Target, the medium subunit of a Bacillota dehydratase: MHASFDAPKPEIKVFHVRNAVPKDVITEILLGIEEEGLPYSVEEKDPDTALYLAYQAAEASHLGVGIGIDSSEIVLHHIKLKEDEPLFSISAQNTEENYRSIGANAARVIKRMPFKAL

Starting binder, a 90-residue minibinder: MSERERERLREVIENARELVRKAREVARENGFSEEEIIFLVAGLLHSYFAAVEYKEGDDVIYFDVSWFSPEQLRRIARAFKRDFEEFLRQ

The two are predicted to dock like this:
């Protein structure tokens, strides 16, 4: 028997401001993470900047990776970076392809795979 | 290799074996083809080993197949196959 019941779940965390983007945007980002084979969780937050939320999500993540979403931006962050220097920041008004790609890139940080173009 | 490193390797291997066993079981129960099972297992192991390597410190990393629905597992398999096909074209 494995003693993994003590271990925290290694999730990429996605924090989003309530009603900031259509649900389909969040769904597409999550599909990007899911396809890469890492677990994730999503949490609705009170209004704040995507940058701040991404960093908070990275702090909460046992993998150290977080995505923050507000009405203007989607930010991918990592706990080892300076708070104001995220990995990626894209407009919240974007293509379906780019939503999927920033989600995939969150997992690819961990997997050390080449990032998908944004 | 130190005794601590050997113990960590044993834990990683045991979790990987359980991950493979559970993934194959769930996939078969849900009608996955043998090809889908191969890419699912490869994709999950890649992600698991990456997470183990990435996680600093002494924390134990465990993946539980039950975190994913059969639909999610199919998407993992398909995405990994797609990535592998792209590799072959290079």
């Amino acid at each position: 028997m494995h003693a993994s019941f003590d271990a925290p779940k290694p999730e990429i965390k996605v924090f989003h401001v309530r009603n900031a983007v259509p649900k389909d945007v969040i769904t597409e980002i999550l599909l990007g993470i899911e396809e890469e084979g890492l677990p994730y969780s999503v949490e609705e937050k009170d209004p704040d900047t995507a940058l701040y939320l991404a960093y908070q999500a990275a702090e909460a993540s046992h993998l150290g990776v977080g995505i923050g979403i507000d009405s203007s931006e989607i930010v991918l962050h990592h706990i080892k970076l300076k708070e104001d220097e995220p990995l990626f920041s894209i407009s919240a008004q974007n293509t379906e392809e780019n939503y999927r790609s920033i989600g995939a890139n969150a997992a690819r940080v961990i997997k050390r795979m080449p990032f998908k173009a944004l | 290799m130190s005794e601590r490193e050997r113990e960590r390797l044993r834990e990683v291997i045991e979790n990987a074996r359980e991950l493979v066993r559970k993934a194959r079981e769930v996939a078969r129960e849900n009608g996955f083809s043998e090809e889908e099972i191969i890419f699912l297992v490869a994709g999950l192991l890649h992600s698991y080993f990456a997470a183990v390597e990435y996680k600093e410190g002494d924390d134990v990393i465990y993946f539980d197949v039950s975190w994913f629905s059969p639909e999610q597992l199919r998407r993992i398999a398909r995405a990994f196959k797609r990535d592998f096909e792209e590799f072959l074209r290079q």

The site centres on the target's Gly37, Leu38 and Pro39 loop, with Pro10 nearby and charged residues such as Glu34, Glu35, Lys111 and Arg112 around it. The binder meets it with its second and third helices and the loop between them. All structures and binding effects described here are computed; none is measured. Each variant makes replacements in the working design, the best binder so far.

In helix 2, Ser47 hydrogen-bonds to the backbone of target Glu36 and Gly37, and Glu53 forms a salt bridge with target Arg112. True or false: Ser47 to Asn with Glu53 to Gly would boost predicted affinity.

Result: False; predicted affinity goes down. Asn47 keeps the backbone bonds and adds one to target Lys111, but the salt bridge disappears. That loss, a helix-loosening glycine or the larger Asn could be responsible.

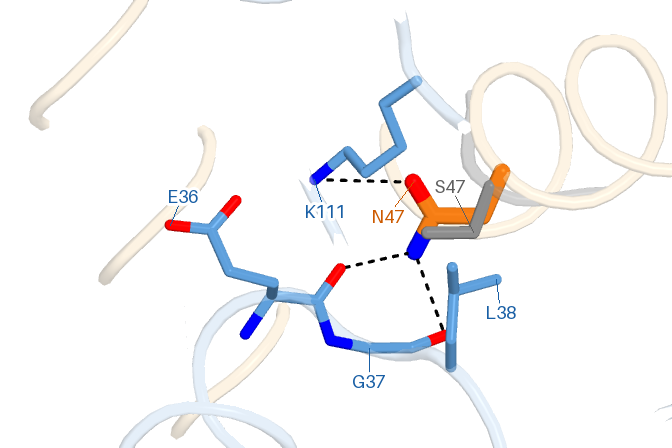
Ser47 to Asn, with the old side chain gray, the new one orange, and target Glu36, Gly37, Leu38 and Lys111 blue. These views use one predicted model apiece and draw its polar contacts as dashes; the discussion ignores those that don't recur across predictions.

In the binder's loop, Trp67 rests on target Lys9, Pro10 and Pro39, Phe68 rests on target Leu38 and Pro39, and Glu56 has no lasting contact. Is binding predicted to be better with Glu56 to Tyr, Trp67 to Leu and Phe68 to Leu?

Result: No, far worse. None of the new residues holds on to the target. The leucines probably cannot cover the prolines as the rings do.

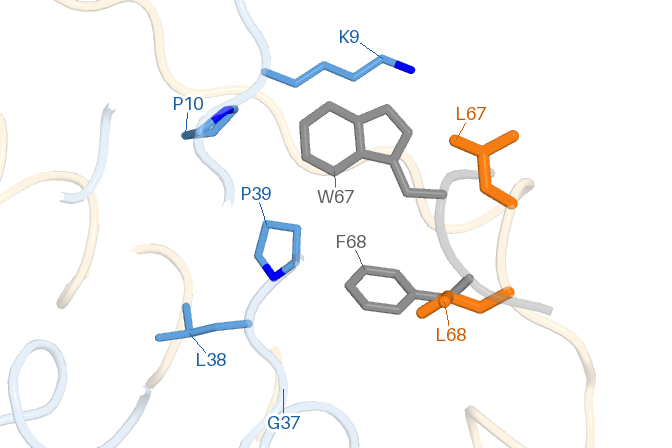
Trp67 to Leu and Phe68 to Leu, with target Lys9, Pro10, Leu38 and Pro39.

Is Glu56 to Gly alone, at that noncontacting loop position, likely to strengthen binding?

Result: No, it is predicted to weaken it. Gly56 makes no steady contact either, while binder Tyr54 gains a hydrogen bond to the target Leu63 backbone. The contacts do not explain the decline.

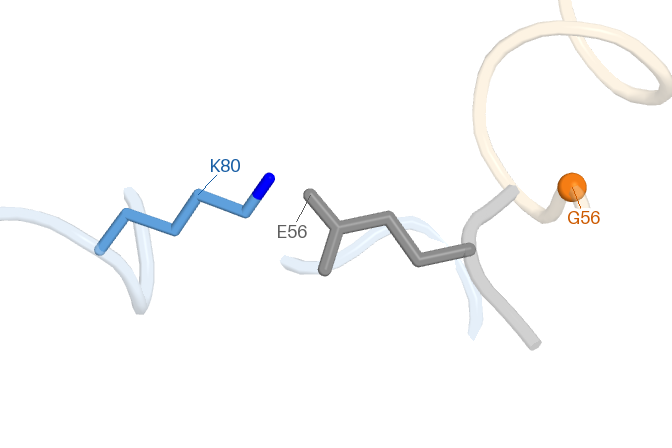
Glu56 to Gly, with target Lys80.

Ala51 in helix 2 grazes target Leu63 and Ile110, loop residue Phe63 lies against target Pro10, Leu38 and Pro39, and Arg82 in helix 3 pairs with target Glu35. Is predicted binding lower or higher after Ala51 to Ser, Phe63 to Val and Arg82 to Glu?

Result: Much lower. Ser51 only brushes target Ile110, and Val63 and Glu82 lose touch with the target. Lost aromatic packing and a lost salt bridge may both contribute.

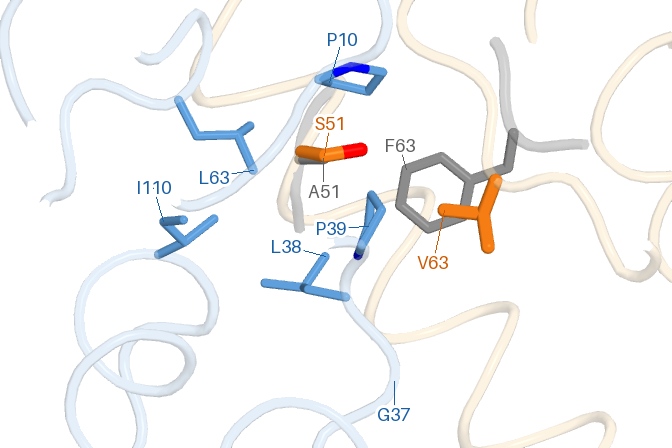
Phe63 to Val and Ala51 to Ser, with target Pro10, Leu38, Pro39, Leu63 and Ile110.

His46 in helix 2 leans on target Lys111 and Met113, and Trp67 covers target Lys9, Pro10 and Pro39. With His46 to Glu and Trp67 to Asp, would you expect a stronger or weaker binder?

Result: Much weaker, by prediction. Glu46 forms a salt bridge with target Lys111 and Asp67 with target Lys9, but their packing against the methionine and prolines is gone. Exposed charge pairs seem a poor exchange for nonpolar contact.

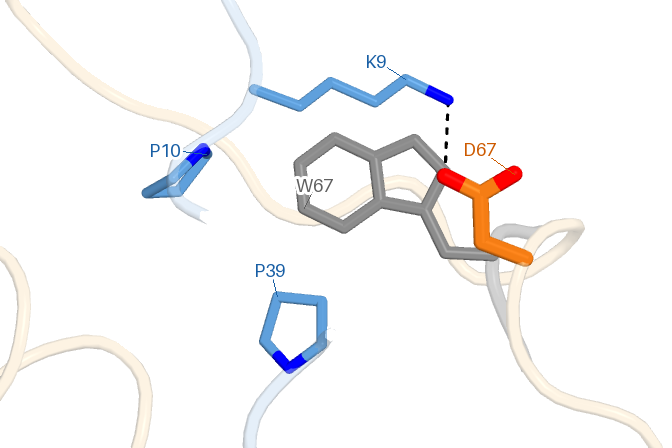
Trp67 to Asp, with target Lys9, Pro10 and Pro39.

Ile76 in helix 3 sits against target Gly37, and Trp67 on its lysine and proline patch. Should Trp67 to Gln and Ile76 to Gln go into affinity maturation?

Result: No; they severely undermine predicted binding. Gln67 hydrogen-bonds to target Glu11 and Gln76 to the target Glu34 backbone, while binder His46 loses its packing and Ser47 a backbone bond. The new polar contacts apparently cannot compensate.

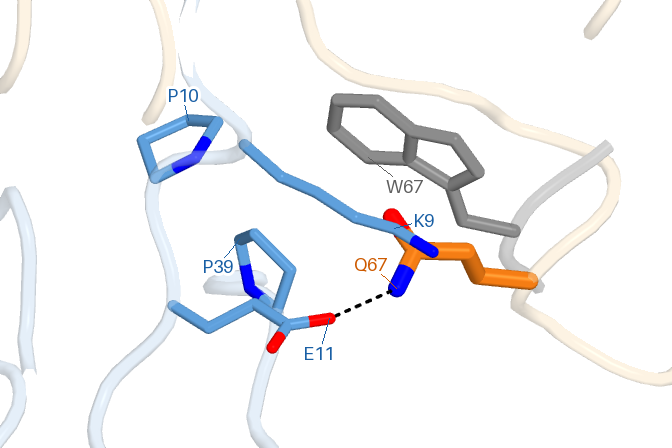
Trp67 to Gln, with target Lys9, Pro10, Glu11 and Pro39.

Ser47 bonds to the backbone of target Glu36 and Gly37. True or false: Ser47 to Asp would boost predicted affinity.

Result: False; predicted affinity falls sharply. Asp47 gains a salt bridge with target Lys111 but loses the backbone bonds, probably because a carboxylate cannot donate a hydrogen bond as a hydroxyl does.

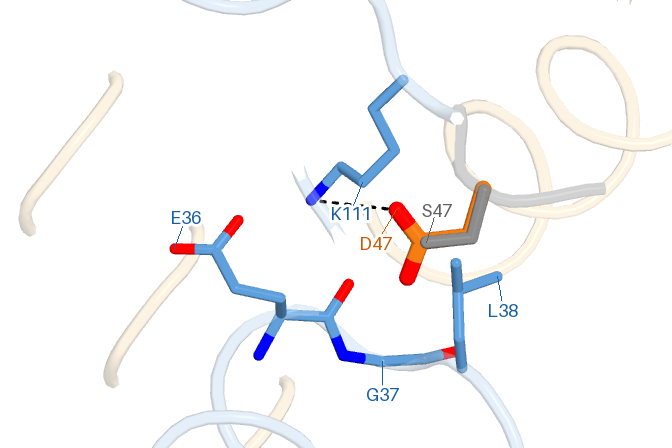
Ser47 to Asp, with target Glu36, Gly37, Leu38 and Lys111.

Ala50 in helix 2 touches target Lys111, and loop residue Lys55 hydrogen-bonds to the target His62 backbone. Is modelled binding better with Ala50 to Leu and Lys55 to Arg?

Result: No, far worse. The binder cannot be placed reliably on the target, so there are no contacts to interpret. Crowding at position 50 is one possibility.

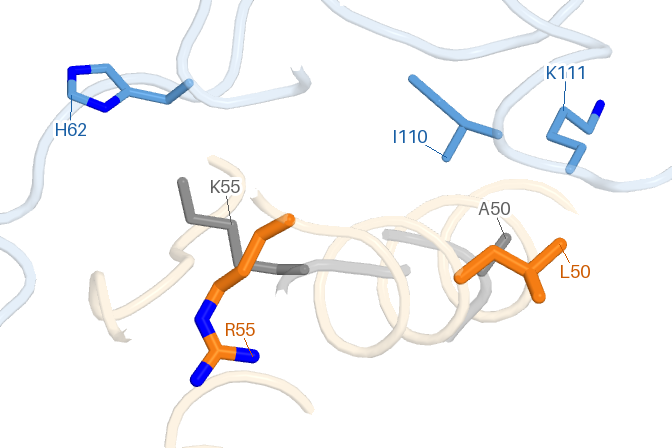
Ala50 to Leu and Lys55 to Arg, with target His62, Ile110 and Lys111.

Glu56 has no stable partner on the target. Is Glu56 to Trp likely to strengthen binding?

Result: Yes, predicted binding improves, and this variant becomes the working design. Trp56 has no stable partner either, so the contacts leave the gain unexplained.

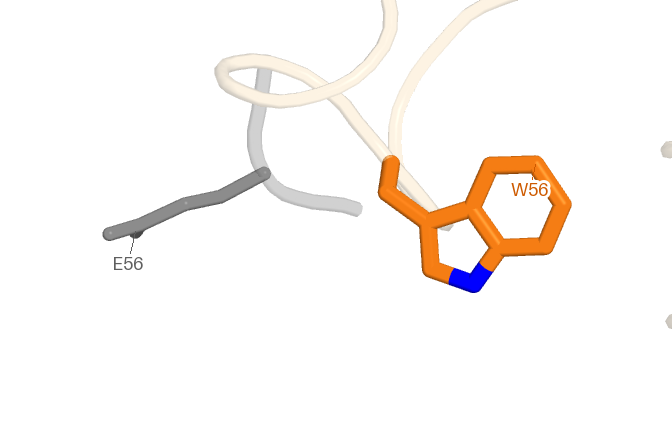
Glu56 to Trp, with the old binder laid onto the new pose and no target residue close enough to draw.

Ala50 touches target Lys111, while loop residue Ile61 now lacks a steady contact. Is predicted binding lower or higher after Ala50 to Phe and Ile61 to Tyr?

Result: Much lower, although Phe50 reaches target Lys111 and Arg112 and Tyr61 meets target Pro8. A ring may be too bulky at position 50, but the two effects cannot be separated.

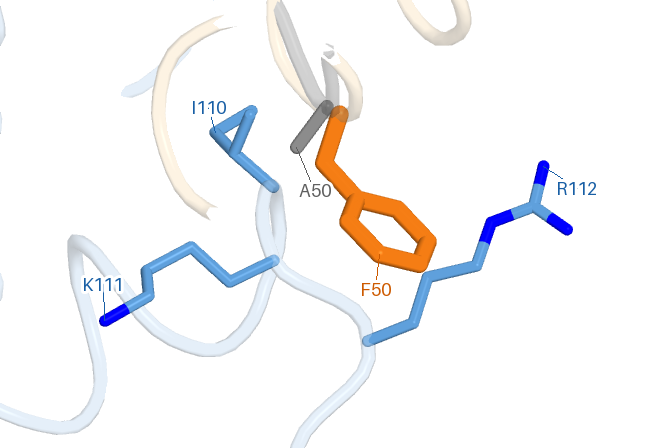
Ala50 to Phe, with target Ile110, Lys111 and Arg112.

Loop residue Tyr62 skims target Ser4, Ala7 and Pro10. With Tyr62 to Glu, would you expect a stronger or weaker binder?

Result: Much weaker in the prediction. Glu62 instead touches and hydrogen-bonds to target His2. A short acidic side chain may cover the original stretch poorly.

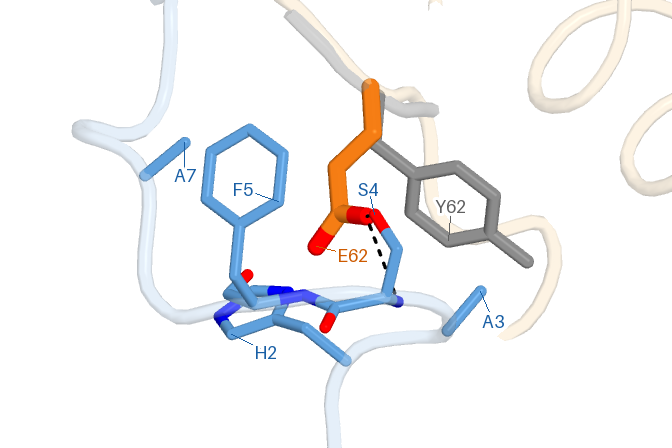
Tyr62 to Glu, with target His2, Ser4 and Ala7.

Ala51 only just reaches target Leu63 and Ile110, and Ala79 in helix 3 rests on target Glu35. Should Ala51 to Leu and Ala79 to Gly be carried forward?

Result: Yes; they boost predicted binding and join the working design. Leu51 nestles against target Leu38 and Leu63, Gly79 scarcely meets target Glu35, and binder Ser47 and Phe63 give up some packing. Leucine plausibly fills a hydrophobic gap, though neither replacement is tested alone.

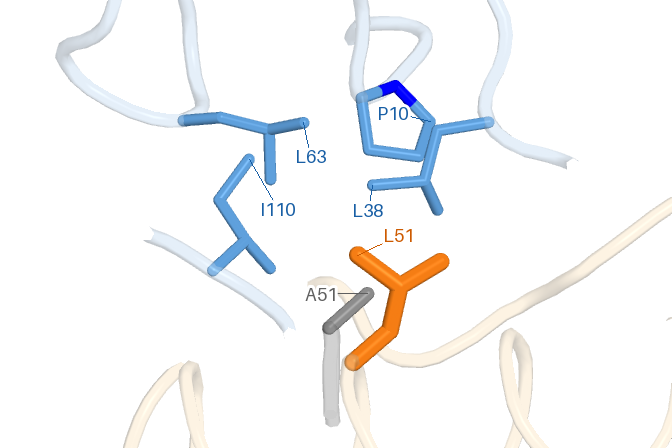
Ala51 to Leu, with target Pro10, Leu38, Leu63 and Ile110.

Trp56 still makes no lasting target contact. True or false: Trp56 to Gly would boost predicted affinity.

Result: False; predicted affinity stays about level, and Trp56 remains. Gly56 also lacks a partner, while binder Tyr62 gains contact with target Ser4. The effect of position 56 may depend on the surrounding sequence.

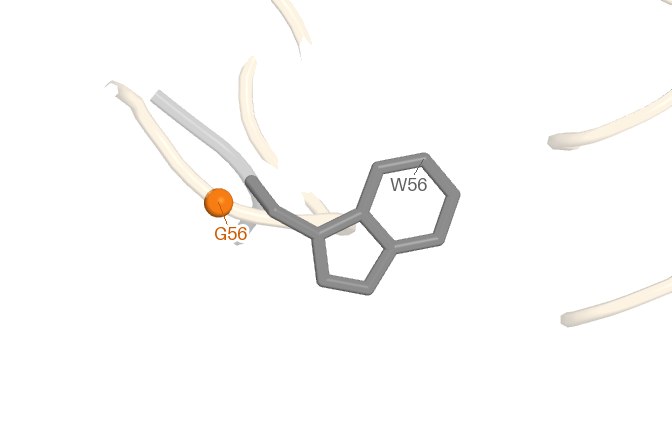
Trp56 to Gly, with no target residue close enough to draw.

Phe68 lies on target Leu38 and Pro39. Is binding predicted to be better with Phe68 to Ile?

Result: No, far worse. Ile68 fails to engage the target, and binder Gln72 loses its hydrogen bond to target Glu34. Hydrophobicity alone seems insufficient without the ring's reach and flat face.

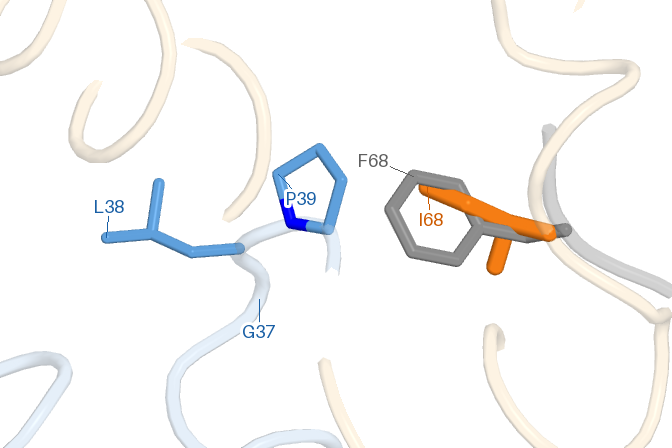
Phe68 to Ile, with target Gly37, Leu38 and Pro39.

Tyr54 in helix 2 packs against target Leu63 and Ile110 and hydrogen-bonds to target His78 and the Leu63 backbone. Binder Glu7, in helix 1, has no steady contact. Are Glu7 to Met and Tyr54 to Glu likely to strengthen binding?

Result: No, they are predicted to weaken it. Met7 stays unengaged. Glu54 keeps target Ile110 and pairs with target Arg112, but loses the tyrosine's hydrogen bonds and some packing, the likelier cause.

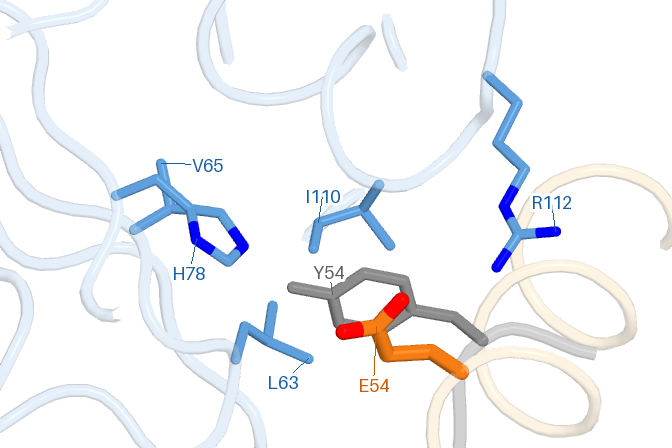
Tyr54 to Glu, with target Leu63, His78, Ile110 and Arg112.

Lys55 bonds to the target His62 backbone. Is predicted binding lower or higher after Lys55 to Leu?

Result: Neither; it is essentially the same, and the working design stands. Leu55 lies against target His62 and Leu63, which seems to offset the lost hydrogen bond.

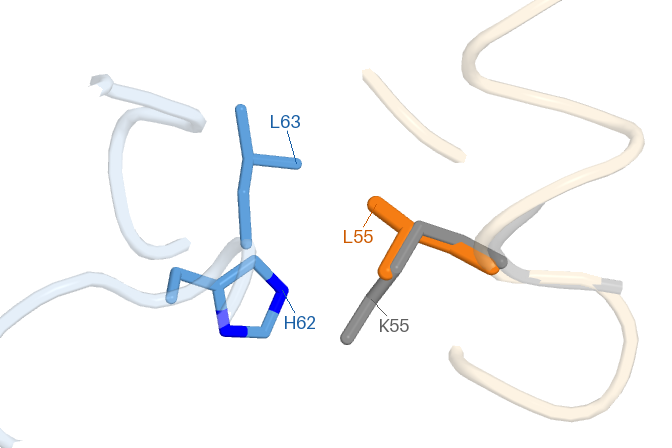
Lys55 to Leu, with target His62 and Leu63.

Lys55 has that same backbone bond, Tyr62 now rests on target Ala7 and Pro10, and Trp67 covers target Lys9, Pro10 and Pro39. With Lys55 to Leu, Tyr62 to Arg and Trp67 to Phe, would you expect a stronger or weaker binder?

Result: Stronger, by prediction, and all three enter the working design. Leu55 meets target His62 and Leu63. Arg62 runs along target Ser4, Ala7 and Lys9 and bonds to the Ala7 backbone. Phe67 retains target Lys9 and Pro39, and binder Asp58 gains a bond to target His62. Since Leu55 alone is neutral, the gain probably involves one or both of the others.

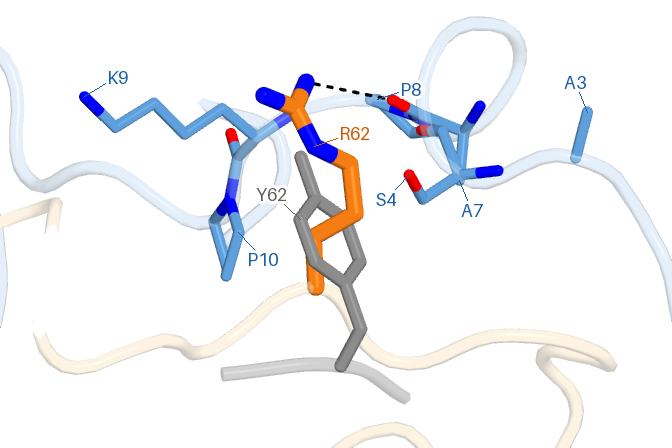
Tyr62 to Arg, with target Ser4, Ala7, Lys9 and Pro10.

Arg82 pairs with target Glu35 but sits near the like charge of target Lys116. Should Arg82 to His go into affinity maturation?

Result: Optional; predicted binding seems unaffected, and Arg82 stays. His82 makes no steady contact, so losing the attraction and the repulsion may roughly cancel.

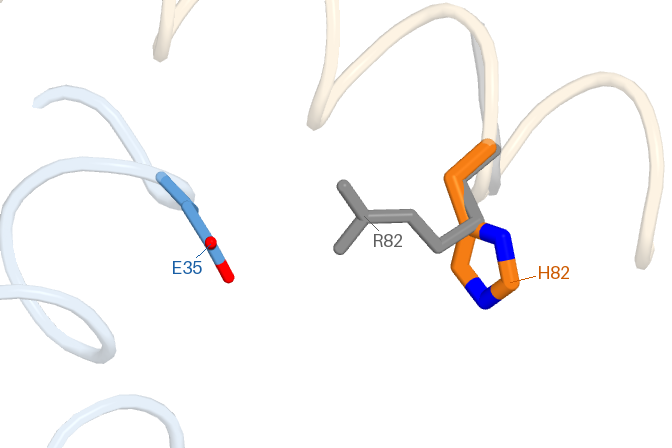
Arg82 to His, with target Glu35.

Binder Glu11, in helix 1, has no lasting contact, and Ala50 touches target Lys111. True or false: Glu11 to Asp with Ala50 to Leu would boost predicted affinity.

Result: False; predicted affinity goes down. Leu50 still touches target Lys111, but binder His46 loses target Lys111 and Met113. Extra bulk may displace this neighbour one helical turn away, though Asp11 could also contribute.

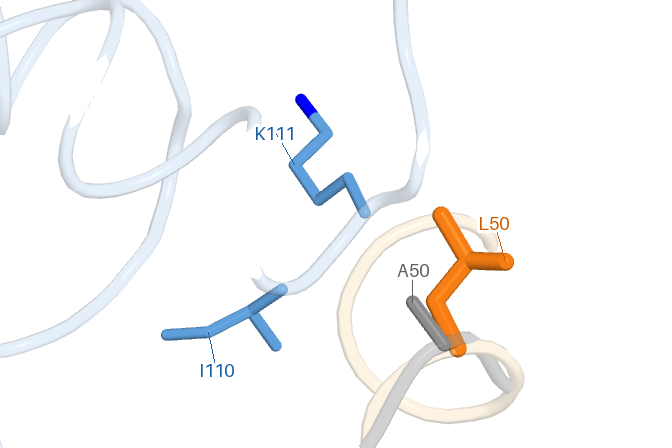
Ala50 to Leu, with target Ile110 and Lys111.

The best design overall carries Ala51 to Leu, Lys55 to Leu, Glu56 to Trp, Tyr62 to Arg, Trp67 to Phe and Ala79 to Gly. It is predicted to bind far better than the start, with a confidently modelled interface.

Final sequence: MSERERERLREVIENARELVRKAREVARENGFSEEEIIFLVAGLLHSYFALVEYLWGDDVIRFDVSFFSPEQLRRIARGFKRDFEEFLRQ

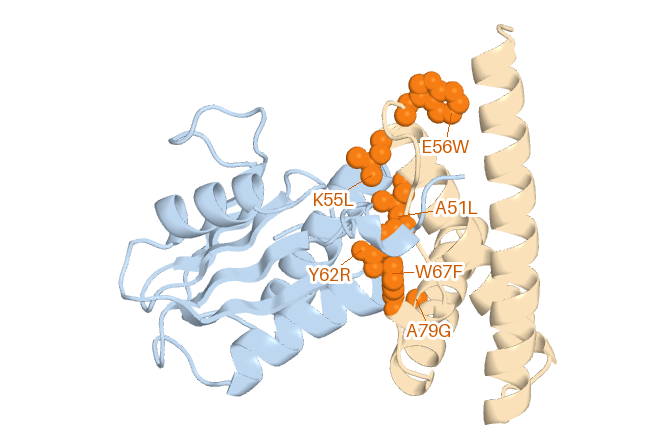
The final complex, with the target pale blue, the binder pale orange and side chains that differ from the start as orange spheres.

Against this target, the predictions favor aromatic rings at binder positions 63, 67 and 68, gathered around target Pro39. The evidence is clearest for Phe68, while position 67 accepts Trp or Phe. In helix 2 they favor a small hydrogen-bond donor, Ser47, facing the target Glu36 and Gly37 backbone, and Tyr54, which both packs and hydrogen-bonds. Combined replacements also point to a small Ala50 beside target Lys111, a larger hydrophobic Leu51 against target Leu38 and Leu63, and a long Arg62 along target Ser4 to Lys9. Salt bridges from binder Glu53, Arg75 and Asp83 to target Arg112, Glu34 and Arg108 complete the modelled interface.

The predictions disfavor acids at binder positions 47 and 62, and probably 54, along with bulk at 50 and aliphatic or polar substitutes for the three rings, even when these bring a new salt bridge or hydrogen bond.